# Interface edits in a minibinder designed against NADH-quinone oxidoreductase subunit I

The starting design was a helical minibinder of 92 residues, set against NADH-quinone oxidoreductase subunit I from Paraclostridium bifermentans (the target sequence may represent one domain). All structures and effects on binding were computed predictions, and none was measured.

Target: MDNIIQKIIEIHSKLTLKVANTKVLKKIAKLHGNVINDYSKCIYCNICENKCPIGAIKVEPILLQWNIDNDKCLRCLKCIKYCPKGSISLNKNK

Starting design: SERMLARKILRKVLREIKKMVPPGKKPSLKQVNKAITKVFQKNLDISVGAARIIIETGAIIVKYGMMNEEYLLDYLDEMMAEMEAAEAAAHQ

Here is the predicted structure of the unmutated complex.
Amino acid sequence: MDNIIQKIIEIHSKLTLKVANTKVLKKIAKLHGNVINDYSKCIYCNICENKCPIGAIKVEPILLQWNIDNDKCLRCLKCIKYCPKGSISLNKNK
Amino acid sequence: SERMLARKILRKVLREIKKMVPPGKKPSLKQVNKAITKVFQKNLDISVGAARIIIETGAIIVKYGMMNEEYLLDYLDEMMAEMEAAEAAAHQ
Repeated sequence: MDNIIQKIIEIHSKLTLKVANTKVLKKIAKLHGNVINDYSKCIYCNICENKCPIGAIKVEPILLQWNIDNDKCLRCLKCIKYCPKGSISLNKNK
Repeated sequence: SERMLARKILRKVLREIKKMVPPGKKPSLKQVNKAITKVFQKNLDISVGAARIIIETGAIIVKYGMMNEEYLLDYLDEMMAEMEAAEAAAHQ
């Protein structure tokens, strides 16, 4: 059951990327909330930047900066899935 | 130990920077960032504290153009010791 759910999430993320460039679909994506980072857990490895299909995340270790453009973000959740420290989460309604 | 892992990872970062930077040139912020992220992606068990200290060595490299391995390893050792001492005091 968890393997089926994981596959559905992966298929959904690919479909979301393919069709989510319209204003309507971006508004629907924002209803899931905002992606945030707890940088007390972050090592600035930039895996999240590499996994982001739309380039919404920028990581600069030397500057200790992690930034996301939540207006571009497709809420595909790959950054959350692949973060090795679990520092990234989806903050709904806030 | 965590210190020995951190030392190994810092050496890997320095080697990556040397691959990117031609002899006689100073490492740029972009080059050092790229080296750090590349090495950290292959060494995910590094602690947040150790990662921050290695990032600080990267800032030193960019600011001063300095790649002396012995100095940077000594800096890391000192900062790791300070971090460990602070953590021990907080748990007592």

The binder's second helix ran from target Pro61, Ile62 and Leu63 across to target Cys45, Asn46 and Ile47. The following loop lay against target Pro84 and formed backbone hydrogen bonds to target Lys85. The third helix covered target Tyr39, Lys41, Ile43, Tyr44 and Leu64. Each mutant was made from and compared with the best design so far, called the parent.

(1) Thr37Met, Asp45Glu and Ile55Trp together ranked far lower than the starting design. Binder Thr37 had rested on target Cys45, Asn46 and Pro61, Asp45 had grazed target Lys85, and Ile55 had fitted against target Tyr44, Pro61 and Leu64. The mutant could not be placed reliably on the target. Tryptophan may have crowded the Ile55 site, although that edit was not isolated.

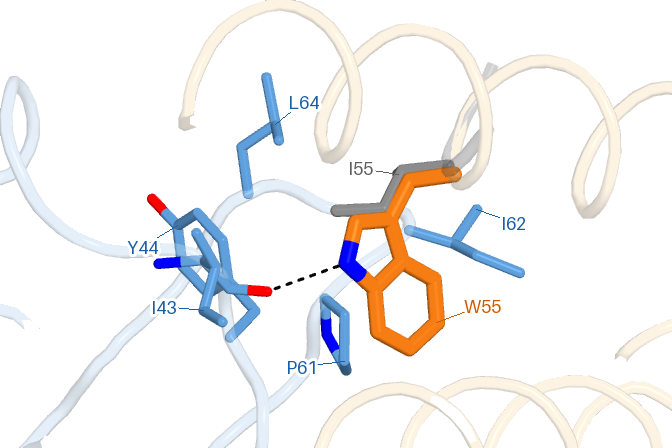
Ile55Trp beside target Tyr44, Pro61 and Leu64, with the old side chain in gray, the new one in orange and target residues in blue. Each close-up shows one of several predicted models, with close polar atoms joined by dashes; the text counts only contacts that most of the models share.

(2) The mutant carrying Gln41Leu, Arg52His and Ala59Val ranked far lower, with no dependable binding geometry. Binder Gln41 had hydrogen-bonded to target Asn46 and the Cys45 backbone, which a leucine side chain cannot do. Arg52 had lain against target Tyr44 and bonded to the target Tyr39 backbone, perhaps beyond the reach of histidine. Binder Ala59 had only brushed target Ile62.

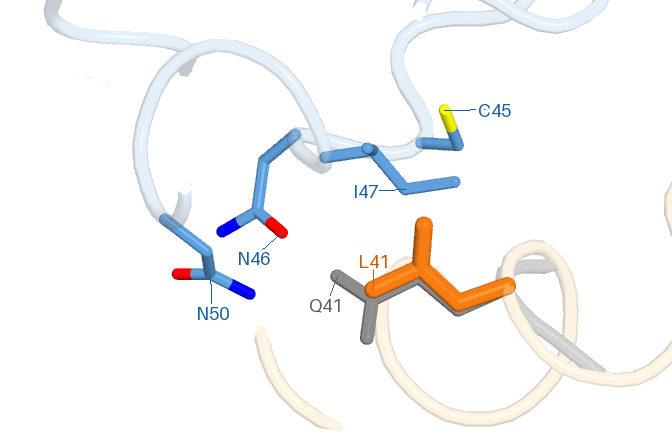
Gln41Leu, overlaid on the parent's pose, near target Cys45, Asn46 and Ile47.

(3) Leu29Met, Val32Ile and Gln41Glu, all in the second helix, gave a far lower rank and an uncertain placement. Binder Leu29 and Val32 had both covered target Ile62, with Leu29 also reaching target Leu63. Their replacements stayed hydrophobic, whereas glutamate lacks the amide donor of Gln41, making lost hydrogen bonding a plausible cause.

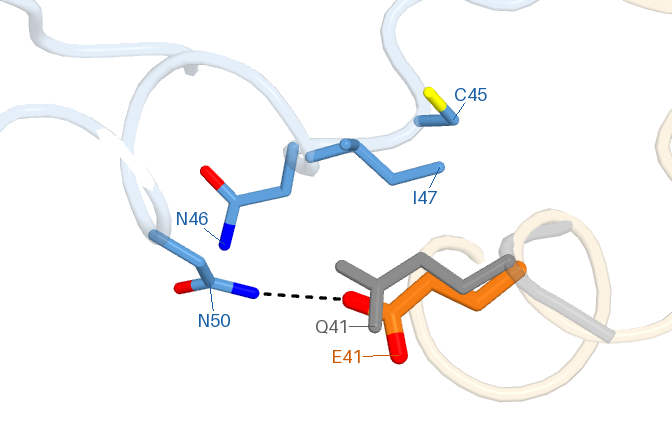
Gln41Glu with target Cys45, Asn46, Ile47 and Asn50.

(4) Leu44Val alone ranked higher and became the parent. In the binder's loop, valine kept leucine's contact with target Pro84 and its backbone hydrogen bond to target Lys85. Elsewhere, binder Ile36 gained contact with target Ile62. The shorter, beta-branched side chain may have let the binder settle more closely.

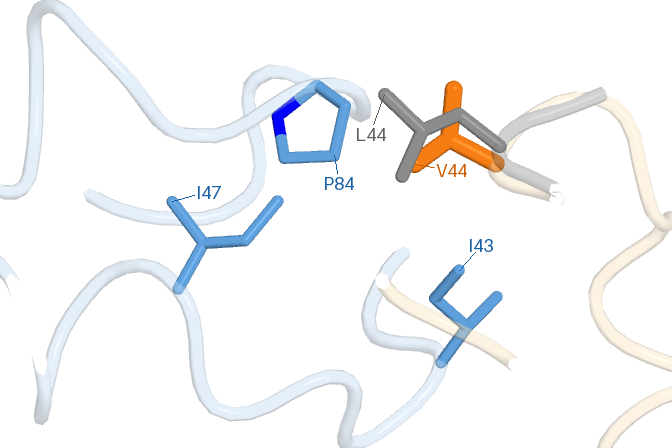
Leu44Val among target Ile43, Ile47 and Pro84.

(5) Combining Leu29Glu, Gln41Asn and Ile46Leu lowered the rank sharply and left the complex poorly defined. Binder Leu29 had sat at the hydrophobic end of the interface, while Ile46 had touched target Ile43 and bonded through its backbone to target Lys85. Asparagine retained the amide of Gln41 but may have been too short to reach target Cys45 and Asn46.

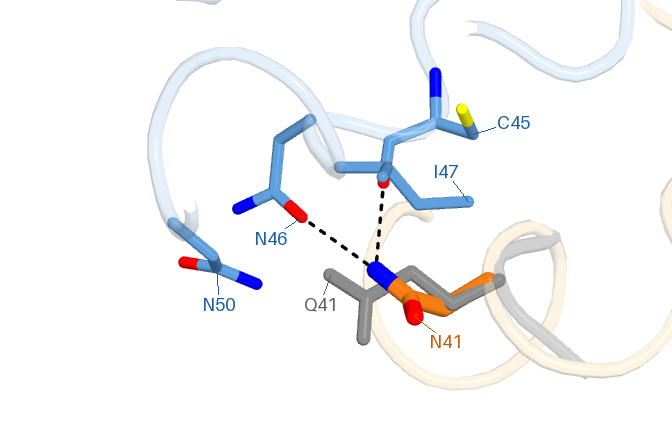
Gln41Asn facing target Cys45, Asn46 and Ile47.

(6) With Gln41Tyr, Val44Tyr and Ala59Leu, the mutant ranked far lower. Every edit added bulk: at the hydrogen bonds to target Cys45 and Asn46, against target Pro84, and near target Ile62, respectively. No convincing complex emerged, possibly because of crowding.

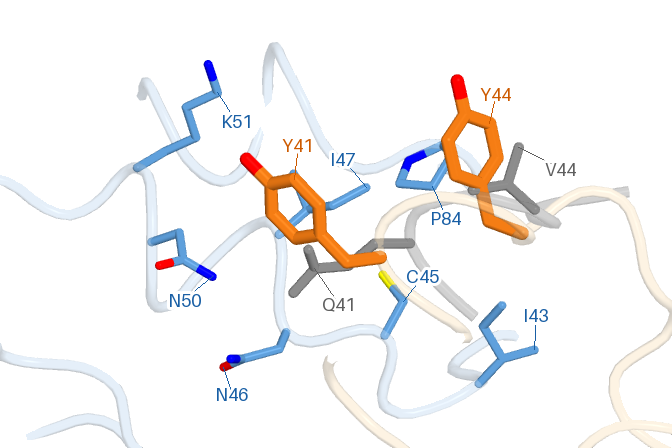
Gln41Tyr and Val44Tyr near target Cys45, Asn46, Ile47 and Pro84.

(7) Phe40Met ranked level with the parent and was not kept. In the second helix, phenylalanine had contacted target Cys45, and methionine reached target Ile43 as well. Binder Val44 also gained target Ile43, while Thr37 lost target Cys45, so the changes may have offset one another.

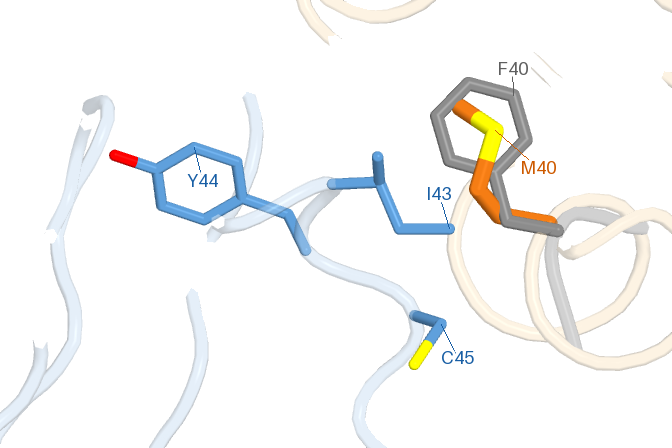
Phe40Met beside target Ile43, Tyr44 and Cys45.

(8) Phe40Leu left the rank essentially unchanged, and the parent stood. Leucine preserved the contact with target Cys45, although binder Arg52 no longer lay against target Tyr44. An aromatic ring at binder position 40 therefore appeared dispensable.

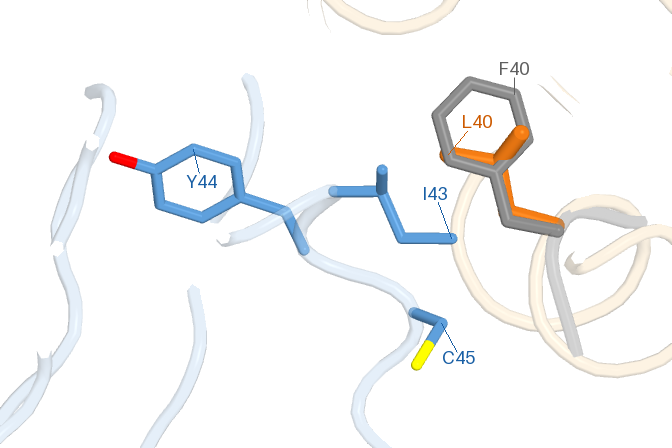
Phe40Leu beside target Ile43, Tyr44 and Cys45.

(9) Val32Lys, Ala51Ile and Ala59Leu produced a mutant that ranked far lower and lacked a reliable placement. Lysine put a charge where binder Val32 had met the hydrophobic target Ile62, which Ala59 had also skimmed. Binder Ala51 had sat directly against target Ile43, where there may have been little room for isoleucine.

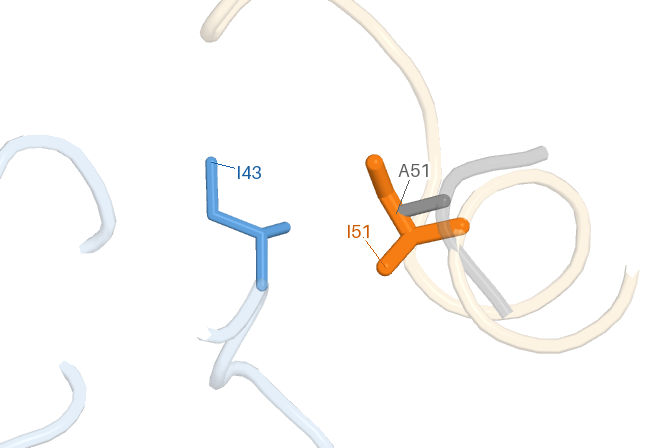
Ala51Ile next to target Ile43.

(10) Thr37Met, Phe40Met and Lys42Glu together ranked higher, and all were carried forward. Binder Met37 kept threonine's contacts with target Asn46 and Pro61 but exchanged target Cys45 for Val59. Met40 stayed on target Cys45, binder position 42 made no lasting contact before or after, and Leu29 lost target Ile62. Since Phe40Met alone had been neutral, the longer hydrophobic reach of Met37 was a plausible contributor, though inseparable from Lys42Glu. On that reading, mutant 1 had suffered from its other edits or its different background.

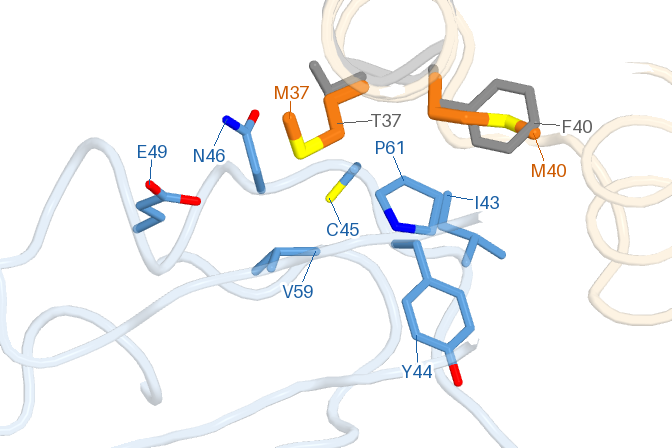
Thr37Met and Phe40Met with target Cys45, Asn46, Val59 and Pro61.

(11) The Leu29Phe, Val44Glu and Ser47Tyr mutant ranked far lower than the new parent, and its position on the target was unresolved. Aromatic rings replaced binder Leu29, which had contacted target Leu63, and Ser47, which had scarcely reached target Ile43. Glutamate may also have been a poor partner for the nonpolar ring of target Pro84, where Val44 had rested.

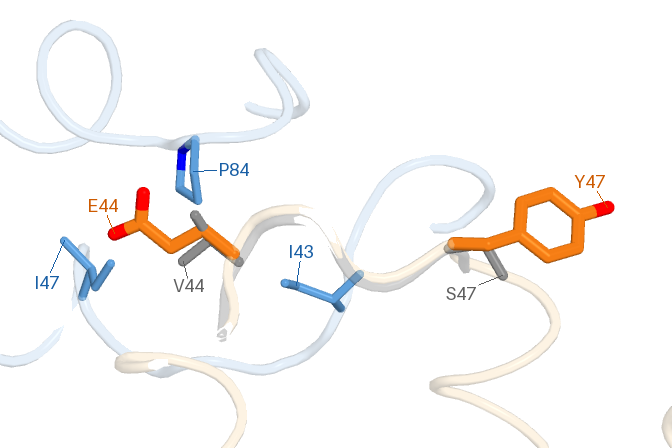
Val44Glu and Ser47Tyr near target Ile43, Ile47 and Pro84.

(12) Lys26Glu, Val39Ala and Thr57Val sent the rank far lower, with no trustworthy complex. None of these binder residues had made sustained contact with the target, so the contacts did not explain the result. An effect on the binder's own fold was possible.

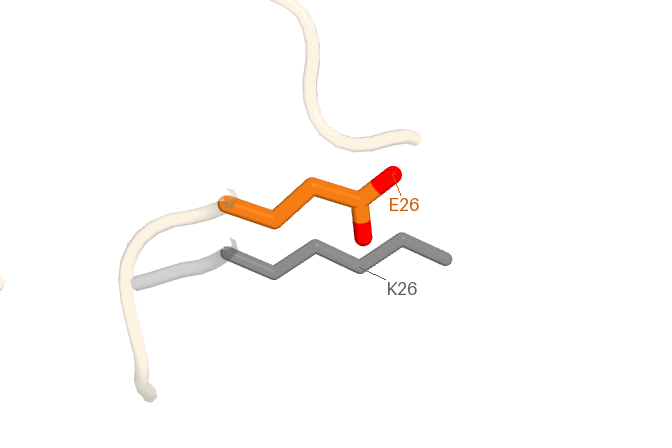
Lys26Glu, with no target residue close enough to be drawn.

(13) When Leu29Glu, Met40Phe and Val44Glu were combined, the mutant ranked far lower and had no clear placement. The replaced residues had contacted target Leu63, Cys45 and Pro84, respectively. Earlier parents had tolerated Phe40, which pointed tentatively toward the new charges, including the Glu44 shared with mutant 11.

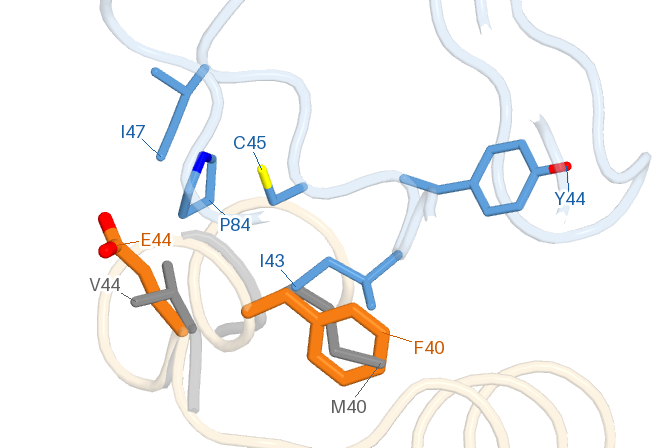
Val44Glu and Met40Phe with target Ile43, Cys45 and Pro84.

(14) Leu29Ile, Met40Val and Val48Glu ranked far lower as a set, and no binding mode could be assigned. Position 29, previously on target Leu63, stayed hydrophobic, but valine may have been too short to replace binder Met40 on target Cys45. Binder Val48 had lain against target Ser40 and Lys41, and offering that lysine an opposite charge did not rescue the combination.

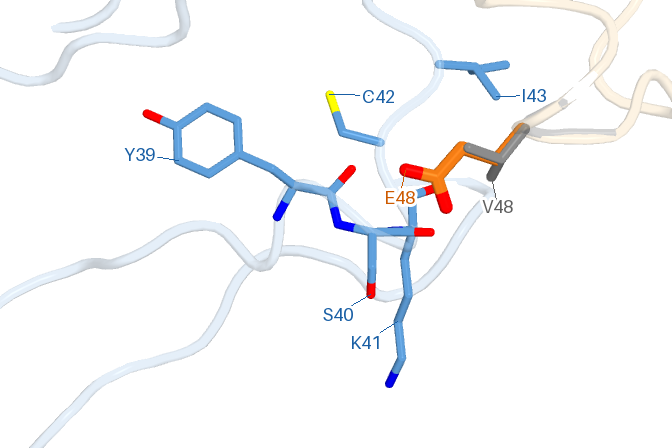
Val48Glu, overlaid on the parent's pose, near target Ser40 and Lys41.

(15) Met37Ala, Ile46Met and Val48Tyr brought a much lower rank and an ill-defined interface. Alanine probably could not span target Asn46, Val59 and Pro61 as binder Met37 had. The accompanying edits reshaped side chains that had met target Ile43, Ser40 and Lys41, so the cause remained open.

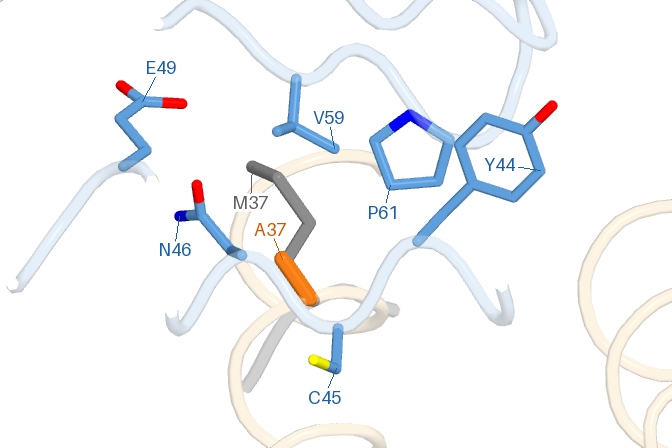
Met37Ala with target Asn46, Val59 and Pro61.

(16) Glu87Gln made no appreciable difference to the rank and was not retained. Neither side chain at this position in the binder's fourth helix held a contact with the target, consistent with a neutral edit.

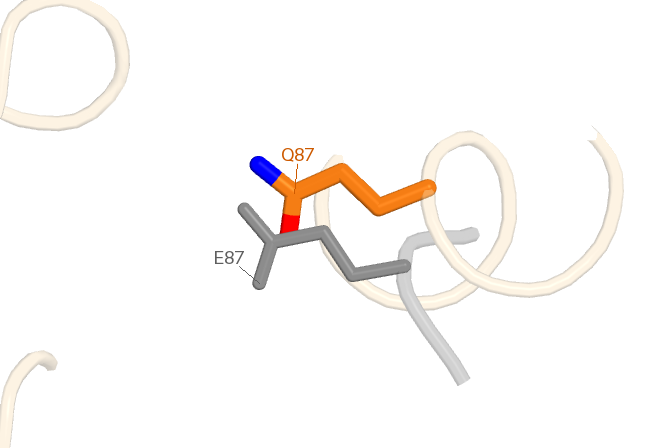
Glu87Gln, with no target residue near enough to show.

(17) The mutant with Asn33Arg, Arg52Asn and Ile55Val ranked far lower and could not be positioned with confidence. Binder Asn33 had nestled against target Glu60, Pro61 and Ile62 and hydrogen-bonded to the Ile62 backbone, a fit that the longer arginine may have disrupted. The other edits shortened side chains that had covered target Tyr44.

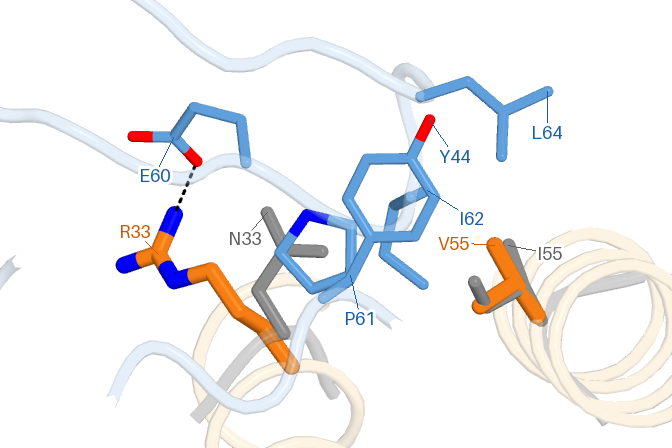
Ile55Val and Asn33Arg with target Tyr44, Glu60, Pro61, Ile62 and Leu64.

(18) Leu29Glu, Ala59Gly and Met79Lys jointly ranked higher, giving a new parent. Binder position 29 shifted from target Leu63 to Ile62, although its new charge lay close to the like charge of target Glu60. Gly59, like alanine, only brushed target Ile62, and binder position 79 remained without a stable contact. These contacts did not readily explain the gain, but Leu29Glu, also present in mutants 5 and 13, was evidently tolerable here.

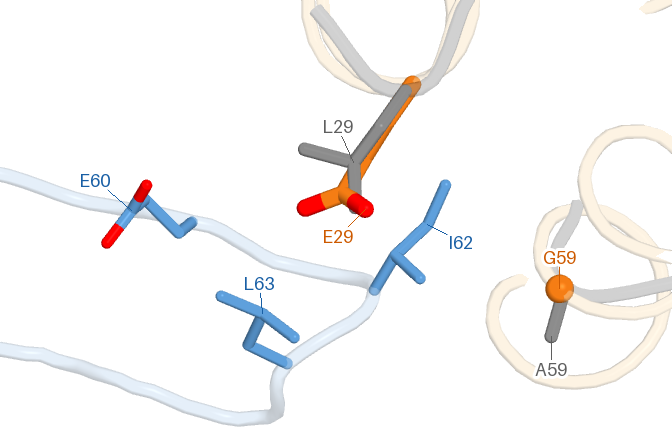
Leu29Glu and Ala59Gly near target Glu60, Ile62 and Leu63.

(19) Gln41Val, Asp45Tyr and Arg52Phe left the mutant ranked far lower, without a credible placement. Binder Asp45 had been marginal to the interface, near target Lys85. The more likely cost was the loss of side-chain hydrogen bonds from Gln41 to target Cys45 and Asn46, and from Arg52 to the target Tyr39 backbone.

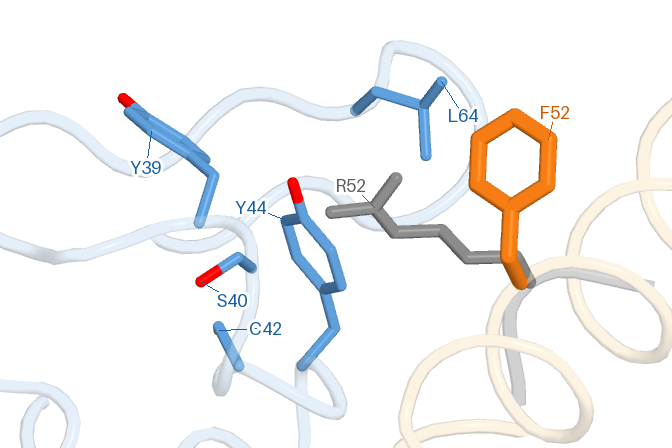
Arg52Phe, overlaid on the parent's pose, near target Tyr39 and Tyr44.

The best design was mutant 18, which carried Leu29Glu, Thr37Met, Phe40Met, Lys42Glu, Leu44Val, Ala59Gly and Met79Lys. It ranked far higher than the starting design, and its interface was predicted with confidence.

Final design: SERMLARKILRKVLREIKKMVPPGKKPSEKQVNKAIMKVMQENVDISVGAARIIIETGGIIVKYGMMNEEYLLDYLDEKMAEMEAAEAAAHQ

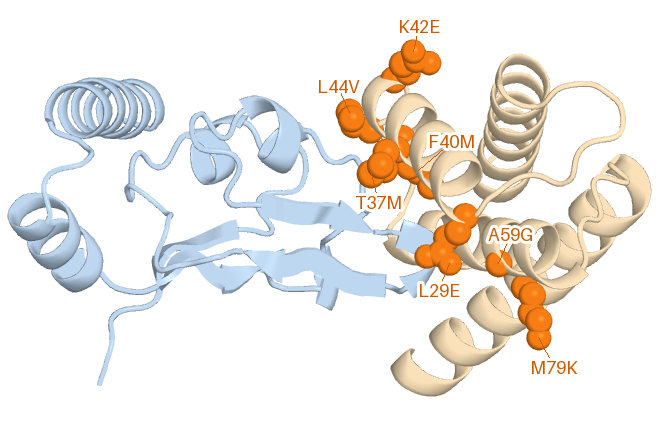
The final complex, with the target in pale blue, the binder in pale orange and side chains that differ from the start as orange spheres.

Overall, the predictions favored a binder face of small and medium hydrophobic side chains. Binder Val32, Ile36 and Met37 covered the target stretch from Val59 to Ile62, while Ile46, Val48, Ala51 and Ile55 covered target Ser40, Lys41, Ile43 and Tyr44. Binder position 40 accepted phenylalanine, leucine or methionine against target Cys45. Valine at position 44, against target Pro84, was the only improvement traced to a single edit.

The favored designs also kept hydrogen bonds to the target backbone from binder Asn33, Gln41 and usually Arg52, and from the binder's loop backbone to target Lys85. The predictions argued against replacing those polar residues, adding substantial bulk at binder positions 44, 48, 51 or 55, and placing charge at 32, 44 or 48. Each of these cautions rested on combined edits, so none was established for a single position.